# Designing a minibinder against the copper chaperone PCu(A)C

A methionine sits on an exposed strand of our target, the copper chaperone PCu(A)C from Oxalobacteraceae, offering a binder both a greasy side chain and backbone hydrogen bonds. We follow a 65-residue minibinder built against it. Every structure and binding verdict here comes from computation, not measurement.

Target sequence: MSLRSVSLFFCALAISVSAHAHEYTVGALHIGHPHARATVPGQPSGGAFLSIENTGKDADKLISVSTPAAKSAEIHTMSMDGNVMKMREVGEIALAPAATVDMKPGNGYHIMLIGLTQPLKAGDKFPLTLTFQKAGKIEVSVSVTDMSGKSPEAMHQH

Starting binder: QSEEEIIEAIKNGRAPSPFLNDLVLEYPDRVEILRAYYSKDGRYLIVIWLFDGKRFTLDQELPKQ

That methionine is the target's M87. The binder's third strand pairs with the target's N83, M85 and M87, while its second helix lies near target G46, V40 and R37. Each round changes binder residues in the reference, the best design so far.

## Round 1: N12->D, E61->K

N12 grazes target V40. E61 pairs with target M87, rests against R88 and hydrogen-bonds to the E89 backbone.

The variant scores below the reference. D12 still grazes V40, but K61 loses the E89 bond and brings positive charge near R88, either of which may hurt.

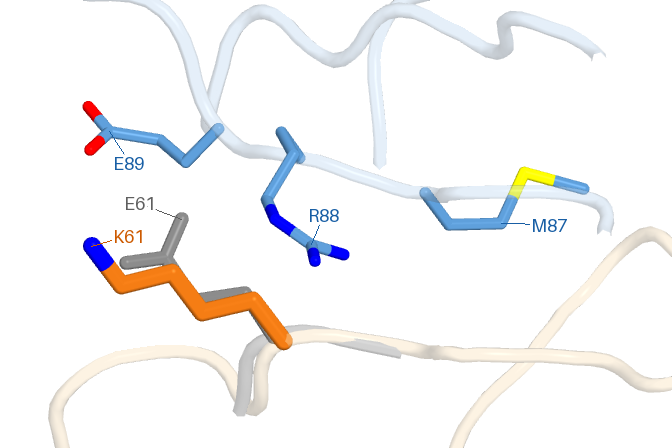
E61->K beside target M87, R88 and E89, with the old side chain gray, the new one orange and target residues blue. The close-ups each come from a single predicted structure, whose polar contacts are dashed; the description keeps to bonds found in a majority of the models.

## Round 2: F56->H, D59->Y, P63->I

F56 touches target N83, and P63 touches I114. D59 pairs with the target strand and forms a salt bridge with R88.

Predicted affinity decreases sharply, and no reliable placement emerges. Tyrosine cannot make the salt bridge, so D59->Y is a suspect, though not isolated.

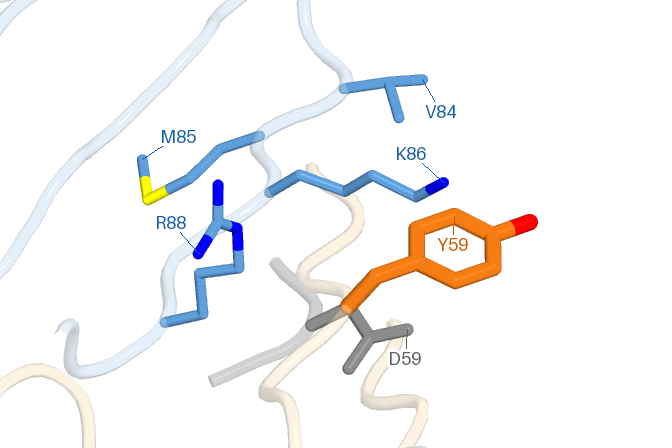
D59->Y near target V84, M85, K86 and R88.

## Round 3: R14->K, W49->Y, L58->R, D59->Y

R14 lies against target G42 and P44, W49 and L58 against M85, and D59 bridges to R88.

This variant scores far below the reference, again without a dependable pose. Besides removing D59's charge, it puts arginine beside a methionine, probably a poor match.

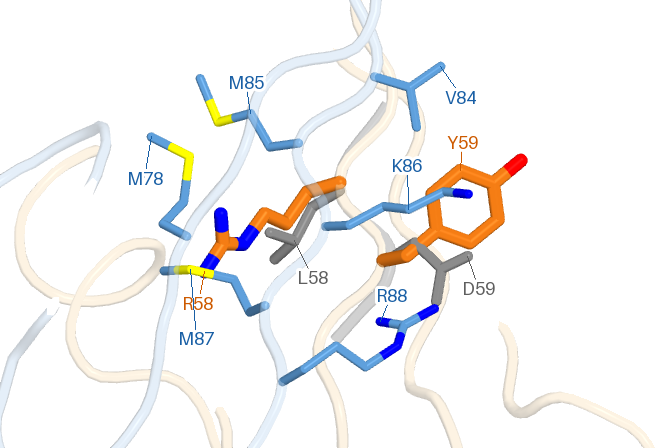
D59->Y and L58->R, laid onto the earlier pose, near target M78 and V84 through R88.

## Round 4: D22->T, F56->W

D22 forms a salt bridge with target R37, and F56 touches N83.

Predicted affinity decreases steeply, leaving the placement uncertain. Threonine lacks the charge R37 pairs with, and tryptophan may crowd the strand pairing.

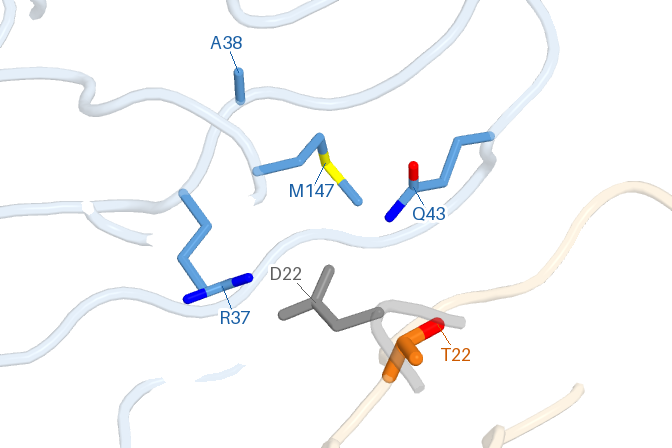
D22->T, laid onto the earlier pose, near target R37, A38, Q43 and M147.

## Round 5: P18->F, R55->E

P18 sits on target G46 and G47. R55 makes a backbone hydrogen bond to N83.

The pair scores above the starting design and becomes the reference. F18 keeps the glycines and reaches target F49 and H110, while E55 retains the backbone bond and R14 leaves P44. Glycines leave room for a flat ring, making F18 the likelier contributor.

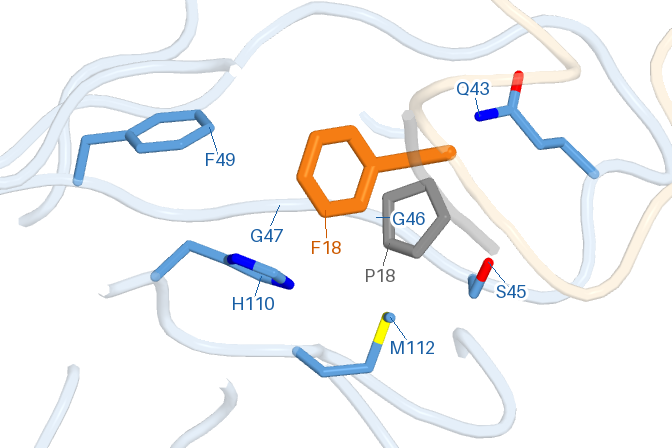
P18->F among target Q43, S45, G46, G47, F49, H110 and M112.

## Round 6: F18->A, F19->N, E61->D

F18 covers the target's glycine patch, F19 touches M85, and E61 holds M87, R88 and E89.

A large decrease in predicted affinity follows. A18 reaches only G46 and N19 merely brushes M78, whereas D61 keeps its contacts. Lost hydrophobic cover is the probable cause.

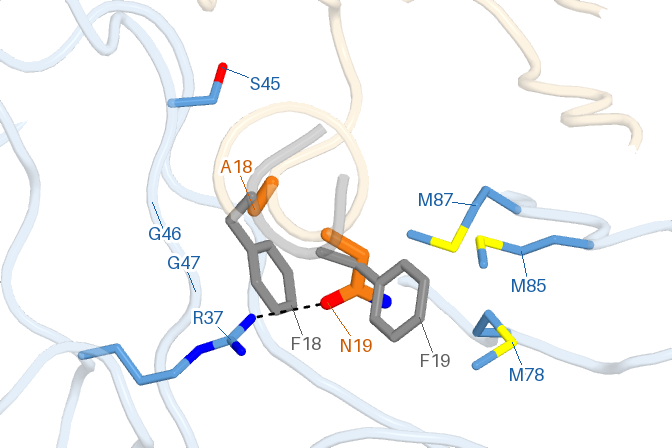
F18->A and F19->N near target R37, S45, G46, G47, M78, M85 and M87.

## Round 7: P16->E, Y27->H

P16 hydrogen-bonds through its backbone to target S45. Y27 has no lasting target contact.

The variant scores level with the reference, which stays. E16 keeps the bond, which needs no particular side chain, and H27 only skims target K150.

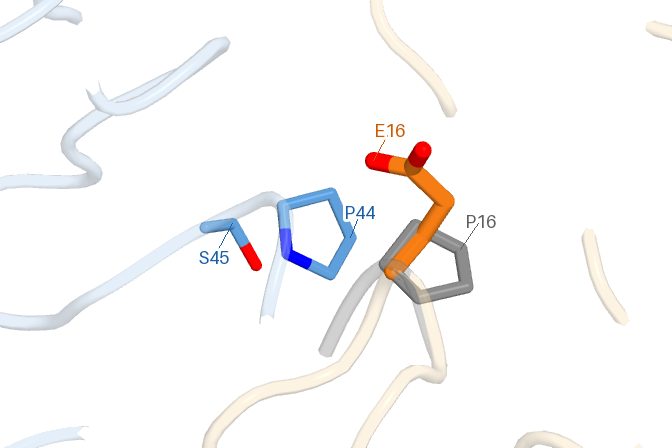
P16->E beside target P44 and S45.

## Round 8: S17->E, F18->L, E55->K, E61->L

S17 brushes target S45 and M87, and F18 covers the glycine patch. E55 bonds to N83, and E61 to M87 and E89.

Predicted affinity decreases. E17 settles against M87 and K55 keeps its bond, but L18 trades G47, F49 and H110 for M112. L61 loses E89, and binder N21 leaves Q43. Leucine may cover the patch less well than a ring.

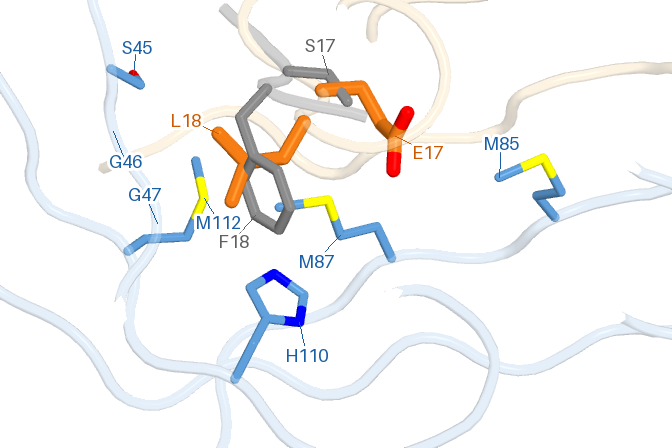
F18->L and S17->E near target S45, G46, G47, M85, M87, H110 and M112.

## Round 9: D22->E, E26->Q, Y27->H

In this reference D22 touches target M147 without bridging to R37. E26 grazes R37 and S148, and Y27 makes no steady contact.

Predicted affinity increases, and all three changes carry forward. E22 restores the R37 salt bridge while keeping M147, plausibly through its longer reach. Q26 rests on M147 and hydrogen-bonds to its backbone. H27 stays clear of the target.

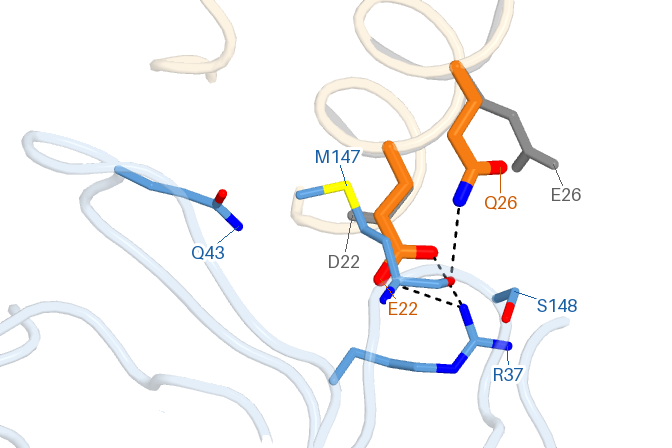
D22->E and E26->Q near target R37, Q43, M147 and S148.

## Round 10: E22->D, E61->N

E22 touches target R37 and M147, forming a salt bridge with the former. E61 holds M87, R88 and E89.

The result scores below the reference. D22 keeps the salt bridge but loses the side-chain packing. N61 keeps its contacts but has no charge to complement R88. Either could matter.

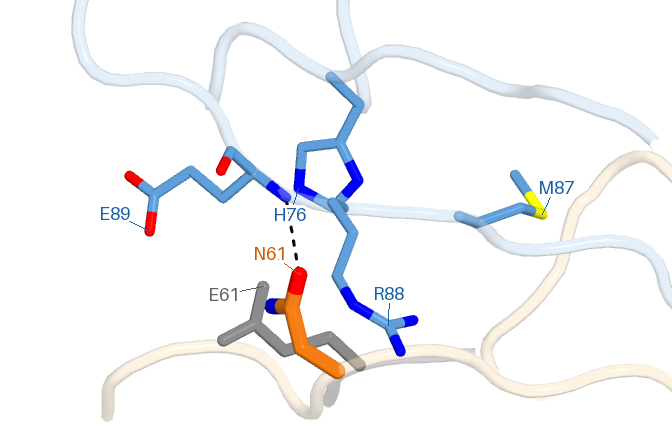
E61->N near target H76, M87, R88 and E89.

## Round 11: R14->K, F19->E, L25->K

R14 touches target G42 and hydrogen-bonds to the P41 backbone. F19 touches M85, and L25 touches V40 and M147.

Predicted affinity decreases greatly. K14 loses the P41 bond, K25 only grazes A38, and E19 sits among M85, M87 and M155. Binder L23 and W49 gain contacts as L58 leaves M87. Placing charge among methionines is probably costly.

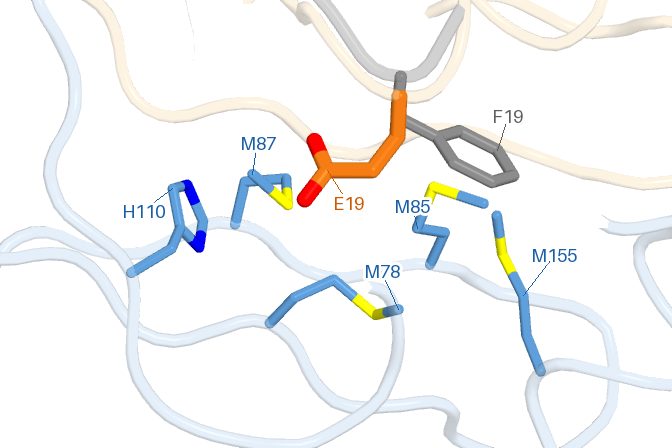
F19->E among target M78, M85, M87, H110 and M155.

## Round 12: G13->S, F18->Y, P63->Q

G13 skims target V40 and Q43. F18 covers G46, G47, F49, H110 and M112, and P63 touches I114.

Predicted affinity is about unchanged, so the reference stands. Y18 preserves the ring's contacts and adds a backbone bond to S45, Q63 adds a bond to S72, and S13 remains peripheral. Extra hydrogen bonds need not pay, perhaps because water already satisfies those groups.

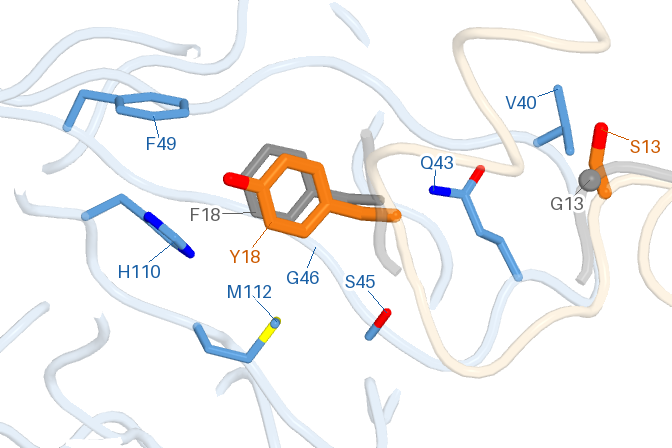
F18->Y and G13->S near target V40, Q43, S45, G46, F49, H110 and M112.

## Round 13: R14->F, L25->V, E61->L

R14 bonds to target P41, L25 touches V40 and M147, and E61 bonds to M87 and E89.

The trio scores far below the reference. F14 spreads over V40, G42 and Q43, and V25 keeps its partners. The hydrogen bonds to P41 and E89 vanish, however, and greasy contact apparently fails to compensate.

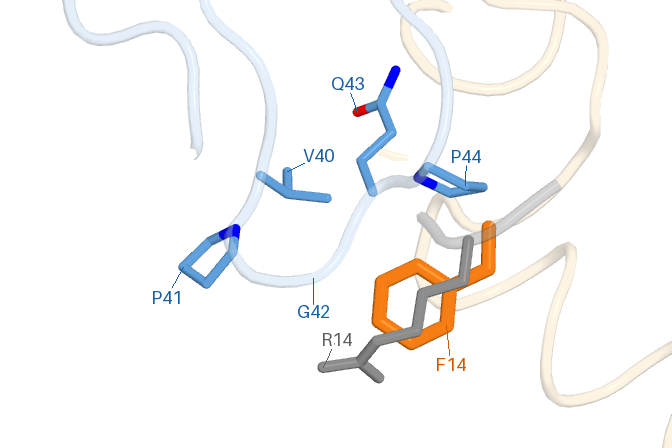
R14->F against target V40 through P44.

## Round 14: N21->P, Q26->E

N21 touches target Q43, and Q26 hydrogen-bonds to the M147 backbone.

Here predicted affinity decreases. P21 leaves the target, and E26 touches M147 and S148 without the bond. Although F18 gains M87, P16 loses S45 and E22 loses R37, suggesting that proline disturbs the helix.

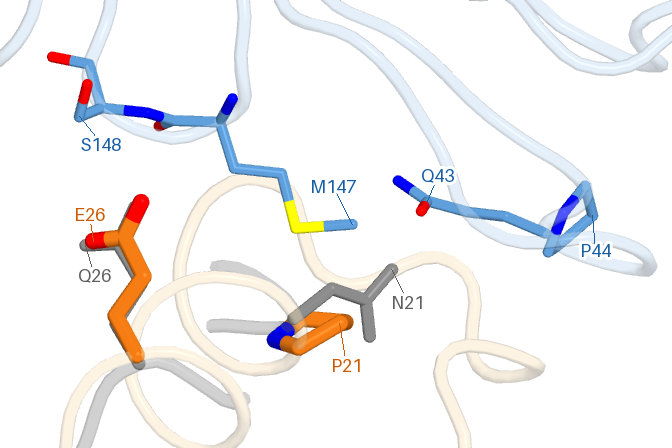
Q26->E and N21->P near target Q43, P44, M147 and S148.

## Round 15: F18->K, E61->Q

F18 fills the patch around target G46, and E61 holds M87, R88 and E89.

The variant scores far below the reference. Q61 keeps its contacts, but K18 misses F49 and H110, while binder P16, N21 and E22 each lose contacts. The ring may help seat this whole region.

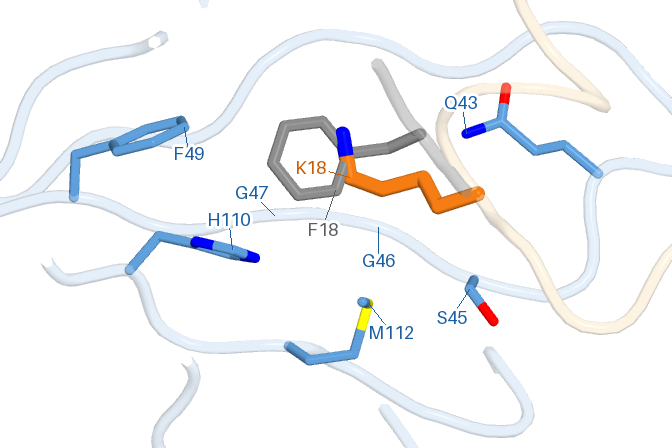
F18->K near target Q43, S45, G46, G47, F49, H110 and M112.

## Round 16: F19->M, Q26->F, F56->L, Q60->E

F19 touches target M85, Q26 bonds to M147, F56 touches N83, and Q60 touches M87.

Predicted affinity decreases markedly. M19 shifts to P105, G106 and M155, and F26 cannot make glutamine's hydrogen bond. L56 and E60 keep their partners. The contacts do not single out a cause.

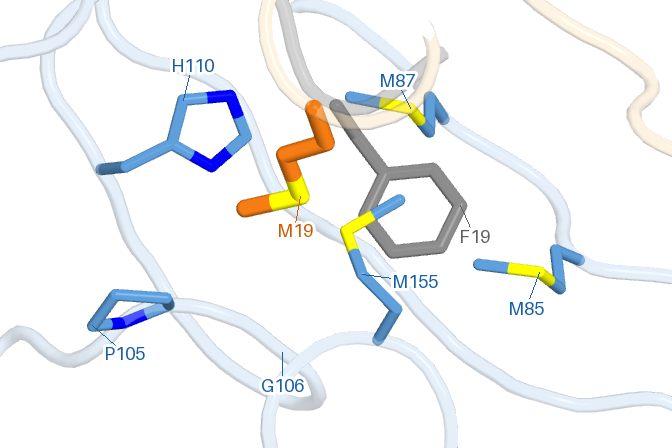
F19->M near target M85, M87, P105, G106, H110 and M155.

## Round 17: A9->K, A15->G, P16->E, L23->V

A9 and L23 have no steady target contact. A15 skims target P44 and S45, and P16 bonds to S45.

This set scores above the reference and is kept. K9 stays clear, G15 grazes P44, E16 keeps its bond, and V23 brushes P152. Elsewhere F19 gains M87 and E22 bonds to the S148 backbone, while N21 leaves Q43. The benefit may be indirect, from a slightly reseated helix.

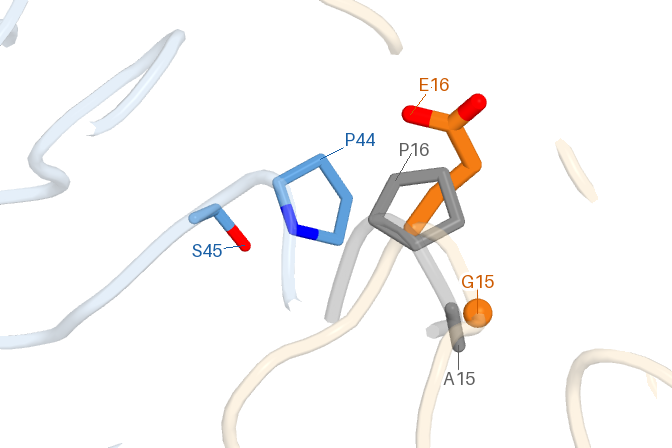
P16->E and A15->G beside target P44 and S45.

## What this target wants

The best design combines rounds 5, 9 and 17. It scores far above the start, with a confidently predicted interface.

Final binder: QSEEEIIEKIKNGRGESFFLNEVVLQHPDRVEILRAYYSKDGRYLIVIWLFDGKEFTLDQELPKQ

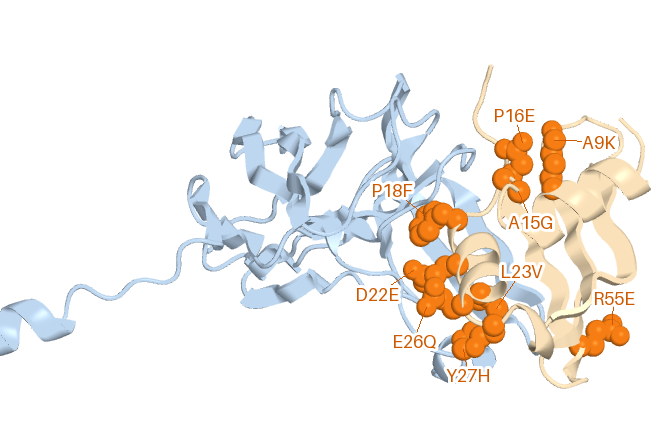
The final complex, with the target pale blue, the binder pale orange and side chains that differ from the start as orange spheres.

The predictions favor a binder strand whose T57, D59 and E61 pair with target N83, M85 and M87, with acidic side chains at 59 and 61 near R88. Every variant replacing either acid scores lower, though always alongside other changes.

They also favor an aromatic ring at binder position 18, over target G46, G47, F49 and H110. Binder F19, W49, F56 and L58 supply hydrophobic cover for the target's methionines, and L25 covers V40 and M147. Glutamate at 22 reaches target R37, glutamine at 26 suits M147, and arginine at 14 bonds to the P41 backbone.

The predictions argue against small or charged residues at 18, polar or charged ones at 19, lysine at 25, arginine at 58 and proline at 21. Since changes always come in groups, each of these preferences remains an inference.